The binder, a nanobody, covers one face of a β-sheet and its neighboring loops on the mycobacterial lipoprotein LpqH. This surface combines small and hydrophobic residues, including a tryptophan, with several positively charged side chains.

Target sequence: MQRRYSTALLFLLLGTAGCSSGPPALRLPNGALPSGTAQVTVNGNDAGQIHDVECESIGKGLTRINIGRAGARTTVLVGSGGPKGVAFNDVQGFTGSYWQDLQGDARLAMVDQTFSLTGTAPGFNAEQPYNRTVNDFTVKVAC

Starting binder sequence: QVQLQESGGGLVQPGGSLRLSCAASGTLSDDDFLGWYRQAPGKERELVASIIGGVATNYAESVEGRFTISRDNVKNTLYLQMNSLKPEDTAMYYCRDMQDTSWGQGTQVTVSS

Here is the predicted structure of the unmutated complex.
Amino acid sequence: MQRRYSTALLFLLLGTAGCSSGPPALRLPNGALPSGTAQVTVNGNDAGQIHDVECESIGKGLTRINIGRAGARTTVLVGSGGPKGVAFNDVQGFTGSYWQDLQGDARLAMVDQTFSLTGTAPGFNAEQPYNRTVNDFTVKVAC
Amino acid sequence: QVQLQESGGGLVQPGGSLRLSCAASGTLSDDDFLGWYRQAPGKERELVASIIGGVATNYAESVEGRFTISRDNVKNTLYLQMNSLKPEDTAMYYCRDMQDTSWGQGTQVTVSS
Repeated sequence: MQRRYSTALLFLLLGTAGCSSGPPALRLPNGALPSGTAQVTVNGNDAGQIHDVECESIGKGLTRINIGRAGARTTVLVGSGGPKGVAFNDVQGFTGSYWQDLQGDARLAMVDQTFSLTGTAPGFNAEQPYNRTVNDFTVKVAC
Repeated sequence: QVQLQESGGGLVQPGGSLRLSCAASGTLSDDDFLGWYRQAPGKERELVASIIGGVATNYAESVEGRFTISRDNVKNTLYLQMNSLKPEDTAMYYCRDMQDTSWGQGTQVTVSS
């Protein structure tokens, strides 16, 4: 009668959970915003940090971005060719718009996930609605 | 694809009024970038009035205080109310969504004494 002894040395490999992947990046790149935030400046007047941000892909490579609430709304339309439109509705009292190839000017830069738009928009201020102005703007937004 | 069709043009005396209509074949979004354009003979097409984000209106300097853009979301129609018309307002008028790549037939406005 032959008896075979199999001594299985079970090495319990204590898996070191030494995953070196740290928490998500604790610090954004310079000029980047946290997701779901925006900063809007019109003629040097900062509208403050804004947390009401809605981003929507509308087809044809276009993204629509709504910033703020009905009382002080900024709307952005961007595509692969850059900014197509920026509209300000009573933002720091300013109502006006940039329209690609028609009025105003705008440039788009990306920093990480942040859209950074700078340019000029013809319009008016609420206190003097018949007095036309052209205001400089900066719109930064991270979806 | 939403199609836009202009109507309401005509012949009017200086100081008169017209209301142009732009009927959409489908639902207009409140976030649409909509505008009225005009082209006078021998000139480039220009933006006359725009409505963006449902409420943000803007006007060319030459029509400020005389023209009013508006929309009716029930009828899916964009309007241009033109008051105090001048001979310089004589042009073919077009409505357009900024996302579109084509133009409609337009509606002629003629202002002459």

All structures here, and all verdicts on whether binding strengthens or weakens, are computed rather than measured. Numbering is sequential along each chain and follows no antibody scheme. Each design is made from, and compared with, the best one so far, called the parent.

## Design 1: D32N and G35R

Binder Asp32 in CDR1 forms a salt bridge with target Arg64, while binder Gly35 grazes target Trp99. With D32N and G35R, the binder's predicted affinity falls. No reliable binding pose emerges. Losing the charge pair or crowding Trp99 with an arginine could each be responsible.

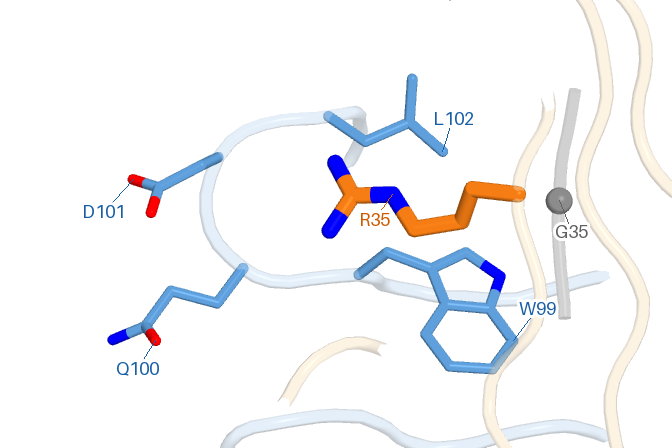
G35R, with the old residue in gray, the new one in orange, and target Trp99, Gln100, Asp101 and Leu102 in blue. Throughout, dashed lines are the polar contacts of just the one model drawn; the text counts only contacts that most of the models share.

## Design 2: D31L and F33L

In CDR1, Asp31 lies against target Arg64 and hydrogen-bonds to target Asn66, while Phe33 covers target Thr75, Leu77, Gly85 and Trp99. The binder bearing D31L and F33L is predicted to stick less well than the parent. Its placement is uncertain, but leucine can supply neither aspartate's hydrogen bond nor phenylalanine's flat face, and either loss may matter.

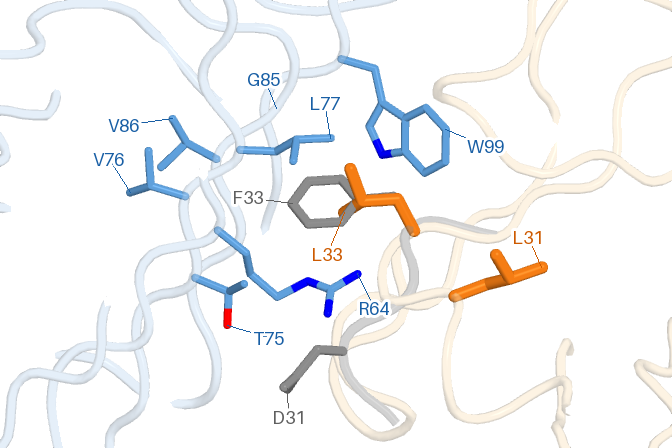
F33L and D31L laid onto the parent's pose, near target Arg64, Thr75, Leu77 and Trp99.

## Design 3: F33W and Q99L

F33W enlarges the same CDR1 ring, and Q99L replaces a CDR3 glutamine that touches target Leu62. Predicted affinity for the target: worsened. The complex cannot be modelled with confidence. Tryptophan may be too large for the phenylalanine's site, although its effect is not separated from that of Q99L.

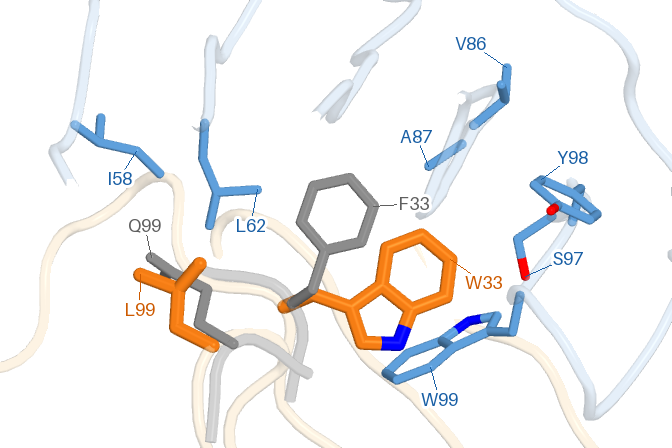
F33W and Q99L laid onto the parent's pose, near target Ile58, Leu62, Ala87 and Trp99.

## Design 4: L34I and M98L

Binder Leu34 in CDR1 only brushes target Trp99, whereas Met98 in CDR3 rests on target Lys84 and Trp99. Judged against the parent, the modelled hold of the L34I and M98L variant is firmer, and both replacements carry forward.

Ile34 remains marginal, while Leu98 meets target Leu77 and Lys84. Binder Asn58 gains a hydrogen bond to target Gln103, although binder Tyr37 and Ala56 lose their packing on target Leu102 and Asn89, respectively. The less flexible leucine may fit this hydrophobic patch better than methionine, but L34I could also contribute.

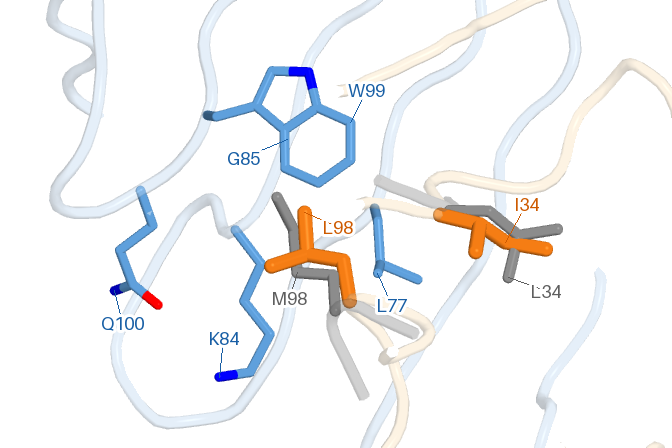
M98L and L34I with target Leu77, Lys84, Gly85 and Trp99.

## Design 5: Q99R

In the new parent, binder Gln99 touches target Ile58 and hydrogen-bonds to target Arg64. The binder is modified through Q99R, and its predicted affinity rises sharply. This design becomes the parent.

Arg99 lies along target Ile58 and Leu62, and the pose shifts. Framework Tyr37 and Arg45 now reach target Leu102, and framework Leu47 meets target Gln103, which binder Asn58 releases. Arginine's long aliphatic stem and the added framework packing plausibly outweigh the nearby like charge of target Arg64.

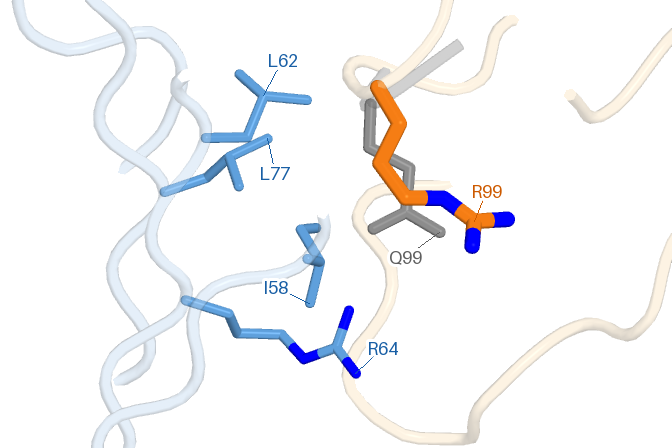
Q99R with target Ile58, Leu62, Arg64 and Leu77.

## Design 6: S50V

Ser50 in CDR2 sits against target Trp99. The binder bearing S50V is expected to stick far less well than the parent. No dependable pose is found. Although valine is more hydrophobic, its branched side chain may not fit the space beside the tryptophan.

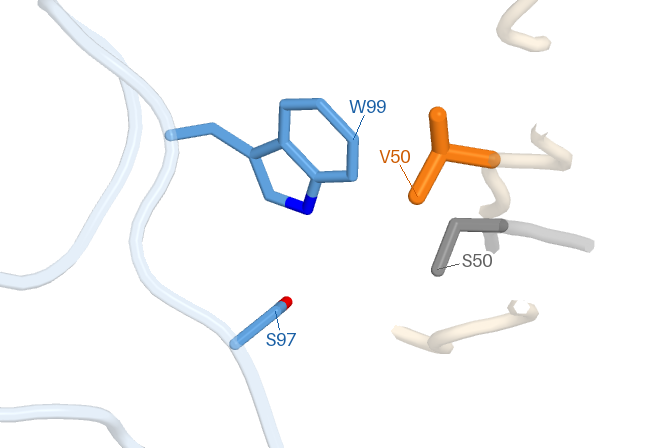
S50V with target Ser97 and Trp99.

## Design 7: F33Q

F33Q replaces the binder ring that now spans target Thr75, Leu77, Gly85, Val86, Ala87 and Trp99. Computed affinity: much reduced. The new contacts cannot be assigned, but a flexible, polar amide is probably a poor cover for this largely nonpolar patch.

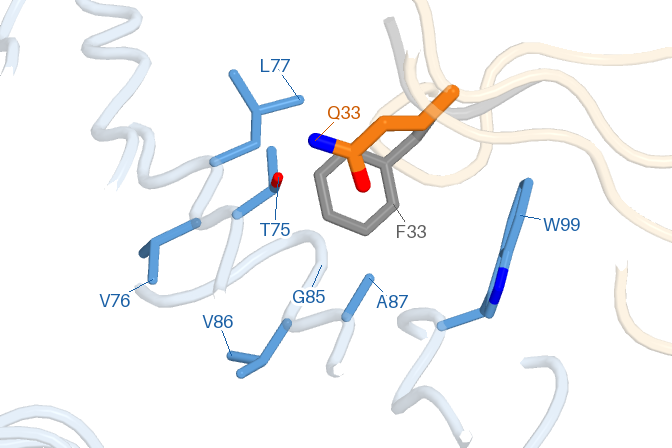
F33Q laid onto the parent's pose, near target Thr75, Leu77, Gly85, Ala87 and Trp99.

## Design 8: I34M and I52H

Binder Ile34 has only glancing contact with target Trp99, while Ile52 in CDR2 presses on target Ala87 and Trp99. Against the parent, the predicted hold of the I34M and I52H variant is far looser.

Met34 stays peripheral. His52 touches target Thr75 and Ala87 but leaves Trp99, and the losses elsewhere include binder Arg45's contact with target Leu102. Giving up hydrophobic packing on the tryptophan is a likely cause, though an effect of Met34 is not excluded.

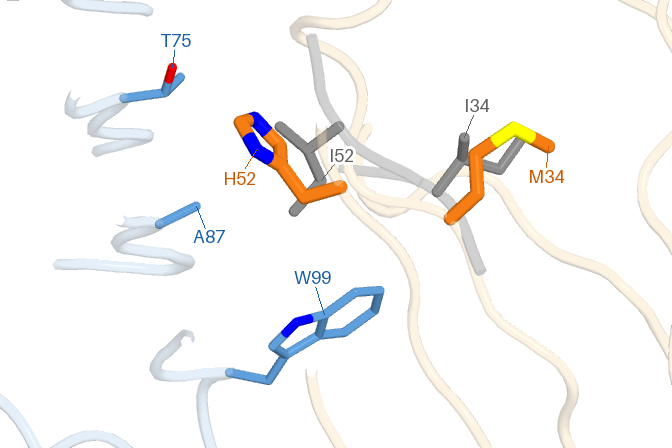
I52H and I34M with target Thr75, Ala87 and Trp99.

## Design 9: F33L

Binder Phe33 lies over target Gly85, beside target Trp99. This time F33L is the only replacement, and predicted affinity drops steeply. The model gives no trustworthy pose. Hydrophobicity alone seems insufficient here: a glycine leaves the sheet's backbone exposed, and a flat ring probably covers it better than leucine does.

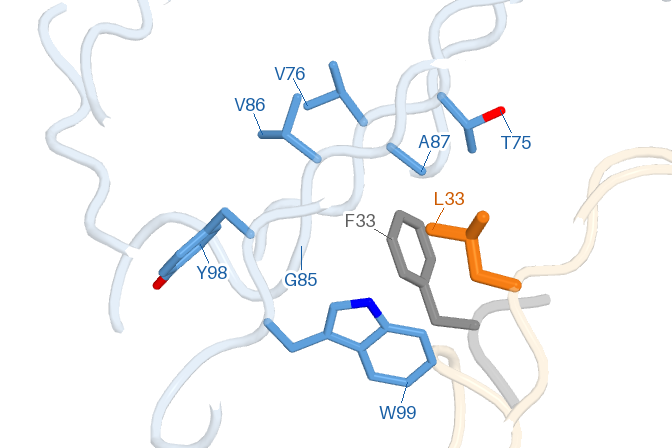
F33L with target Thr75, Gly85, Val86, Ala87 and Trp99.

## Design 10: I52A and R99D

Binder Ile52 contacts target Ala87 and Trp99, and binder Arg99 contacts target Ile58 and Leu62, close to target Arg64. The binder bearing I52A and R99D is predicted to stick much more weakly than the parent.

Ala52 keeps Trp99 but loses Ala87. Asp99 still touches Ile58 and Leu62 but forms no salt bridge with Arg64, and framework packing on target Leu102 and Gln103 thins. Removing the like charge apparently cannot make up for the lost packing, though each replacement's share is unknown.

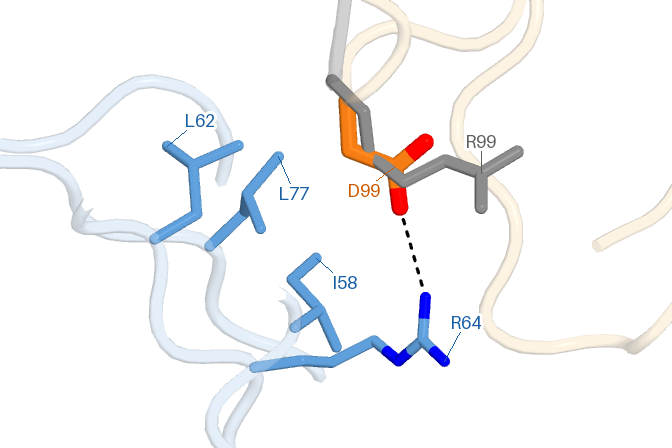
R99D with target Ile58, Leu62, Arg64 and Leu77.

## Design 11: L98F

L98F puts a ring in place of the CDR3 leucine, which in this parent leans on target Trp99. Predicted affinity: greatly worsened. With no reliable pose, the cause is uncertain, but the larger, rigid side chain may not fit where leucine does.

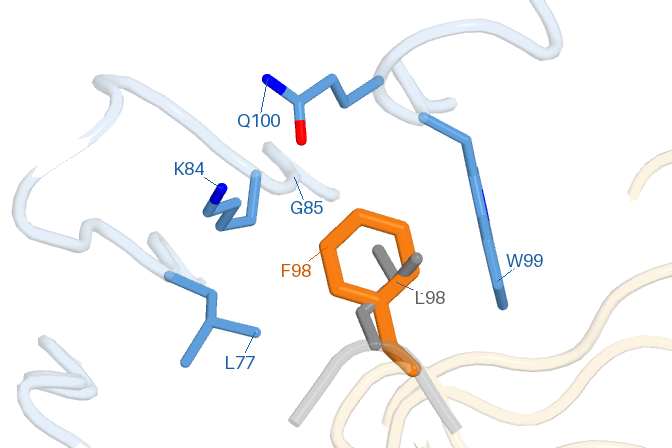
L98F with target Leu77, Lys84, Gly85 and Trp99.

## Design 12: F33R

Binder Phe33 occupies the patch around target Leu77, Ala87 and Trp99. Compared with the parent, the F33R variant's computed hold is much looser. Its position on the target is unresolved. Burying a charge on this mostly nonpolar surface would likely be costly, on top of losing the ring.

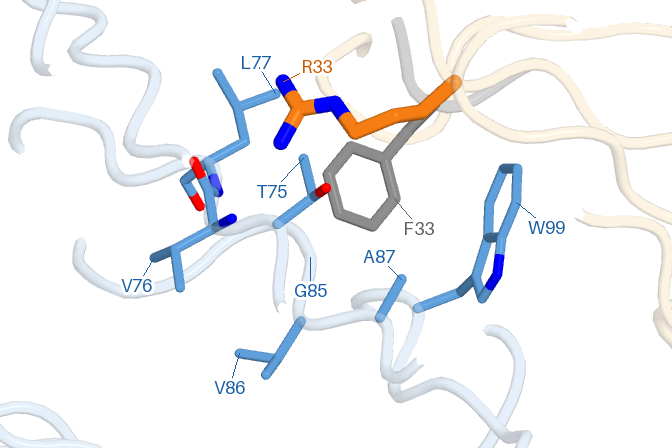
F33R laid onto the parent's pose, near target Thr75, Leu77, Ala87 and Trp99.

## Design 13: F33I and N58Q

Binder Phe33 covers that same patch, and Asn58 in CDR2 hydrogen-bonds to target Ser97. The binder is modified through F33I and N58Q, and its expected affinity falls a long way. No convincing complex results. Isoleucine probably shares leucine's shortcomings at position 33, and the longer glutamine may also disturb the hydrogen bond.

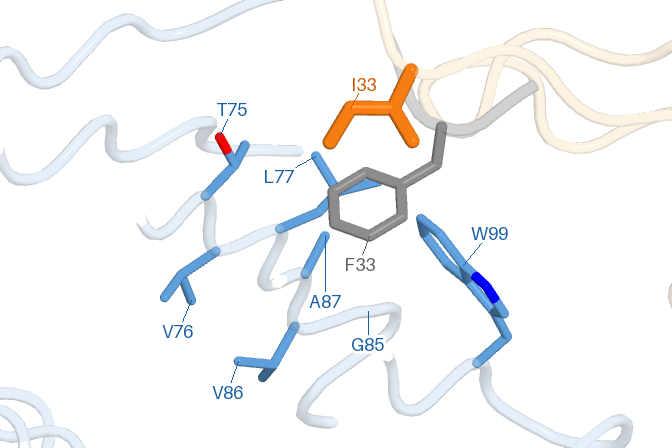
F33I with target Thr75, Leu77, Gly85, Ala87 and Trp99.

## Design 14: L98Y

Binder Leu98 rests against target Trp99. The binder bearing L98Y is predicted to stick far worse than the parent. It cannot be placed with confidence, but the agreement with L98F suggests that aromatic bulk is the problem, with or without a hydroxyl.

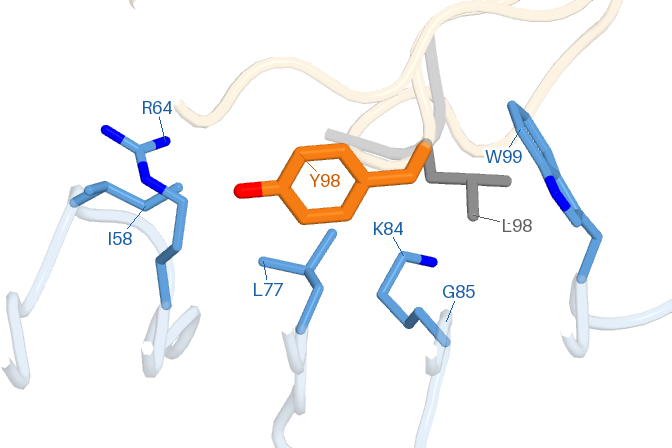
L98Y laid onto the parent's pose, near target Ile58, Arg64, Leu77, Lys84 and Trp99.

## Design 15: V55G and N58F

V55G removes a CDR2 side chain that skims target Asn89, and N58F replaces the asparagine bonded to target Ser97. Predicted affinity: improved. Both replacements carry forward.

Phe58 settles on target Gly123 and Phe124, while Gly55 makes no lasting contact. Binder Asp31 loses its hydrogen bond to target Asn66, and binder Arg99 is no longer close to target Arg64. The new aromatic packing is a plausible source of the gain, but eased repulsion or the glycine's backbone freedom could help too.

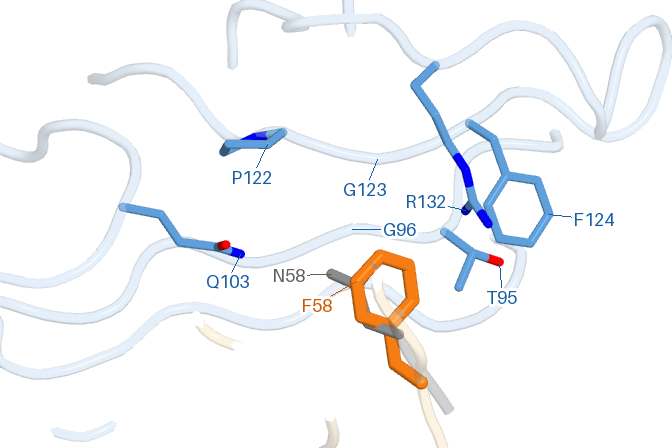
N58F with target Thr95, Gln103, Gly123, Phe124 and Arg132.

## Design 16: S50Y and A56G

In CDR2, Ser50 abuts target Trp99, and Ala56 just reaches target Asn89. Judged against the parent, the modelled hold of the S50Y and A56G variant is far looser. No pose is well supported. Tyrosine may collide with the tryptophan, and another glycine could make this glycine-rich loop too mobile.

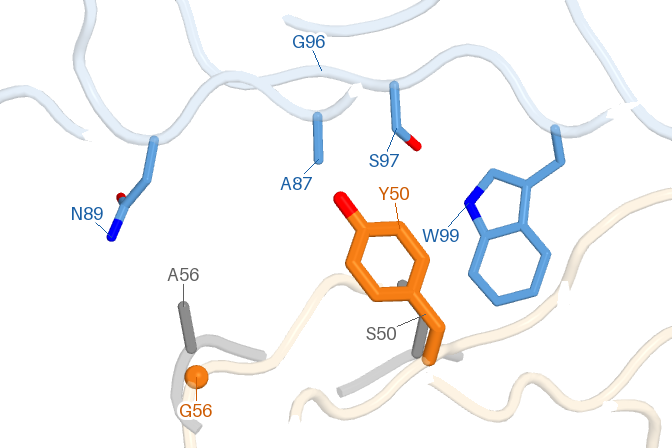
S50Y and A56G laid onto the parent's pose, near target Ala87, Asn89, Ser97 and Trp99.

## Design 17: S50Y and G54E

Binder Ser50 touches target Trp99, and Gly54 in CDR2 makes faint contact with target Arg73. With S50Y and G54E, predicted affinity falls sharply. The pose is too uncertain to show whether Glu54 pairs with Arg73. Crowding at position 50 would fit both earlier replacements there, although tyrosine is never tested alone.

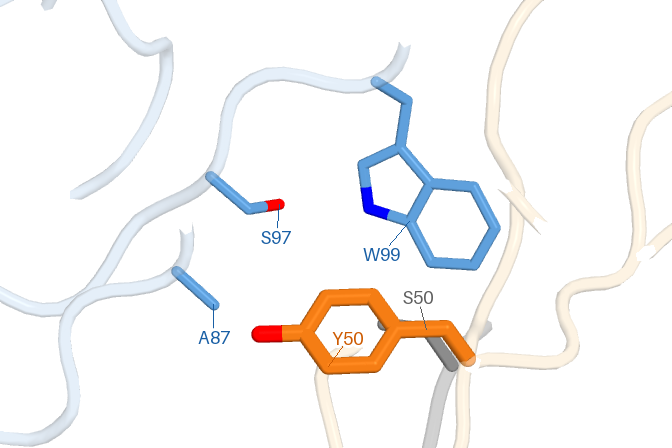
S50Y laid onto the parent's pose, near target Ala87, Ser97 and Trp99.

## The resulting binder

Design 15 is the best overall and is predicted to bind far more strongly than the starting binder, with a confidently modelled interface. It carries L34I, V55G, N58F, M98L and Q99R.

Final binder sequence: QVQLQESGGGLVQPGGSLRLSCAASGTLSDDDFIGWYRQAPGKERELVASIIGGGATFYAESVEGRFTISRDNVKNTLYLQMNSLKPEDTAMYYCRDLRDTSWGQGTQVTVSS

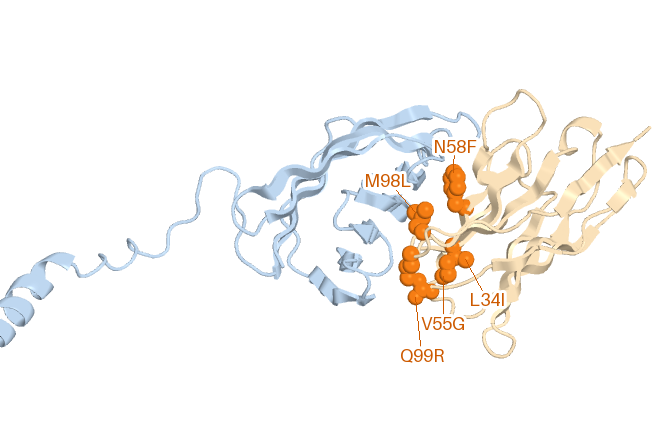
The whole final complex, with the target in pale blue, the binder in pale orange, and side chains that differ from the start as orange spheres.

## What this target wants from a binder

The predictions favor a close fit around target Trp99, built from a phenylalanine at binder position 33, a small serine at 50, and aliphatic side chains at 52 and 98. They also favor arginine at binder position 99, lying along target Ile58 and Leu62, which is the only gain traced to a single replacement. An aromatic ring at binder position 58 appears to suit target Gly123 and Phe124, although it arrives together with V55G.

Around this core, binder Asp32 and Glu64 form salt bridges with target Arg64 and Arg132, respectively. Framework Tyr37, Arg45 and Leu47 extend the interface over target Leu102 and Gln103.

The predictions argue against replacing binder Phe33, even with another hydrophobic residue, against enlarging Ser50, and against aromatic rings at position 98. Less firmly, because the evidence comes from paired replacements, they discourage making binder Ile52 smaller or polar and removing the acidic side chains at positions 31 and 32.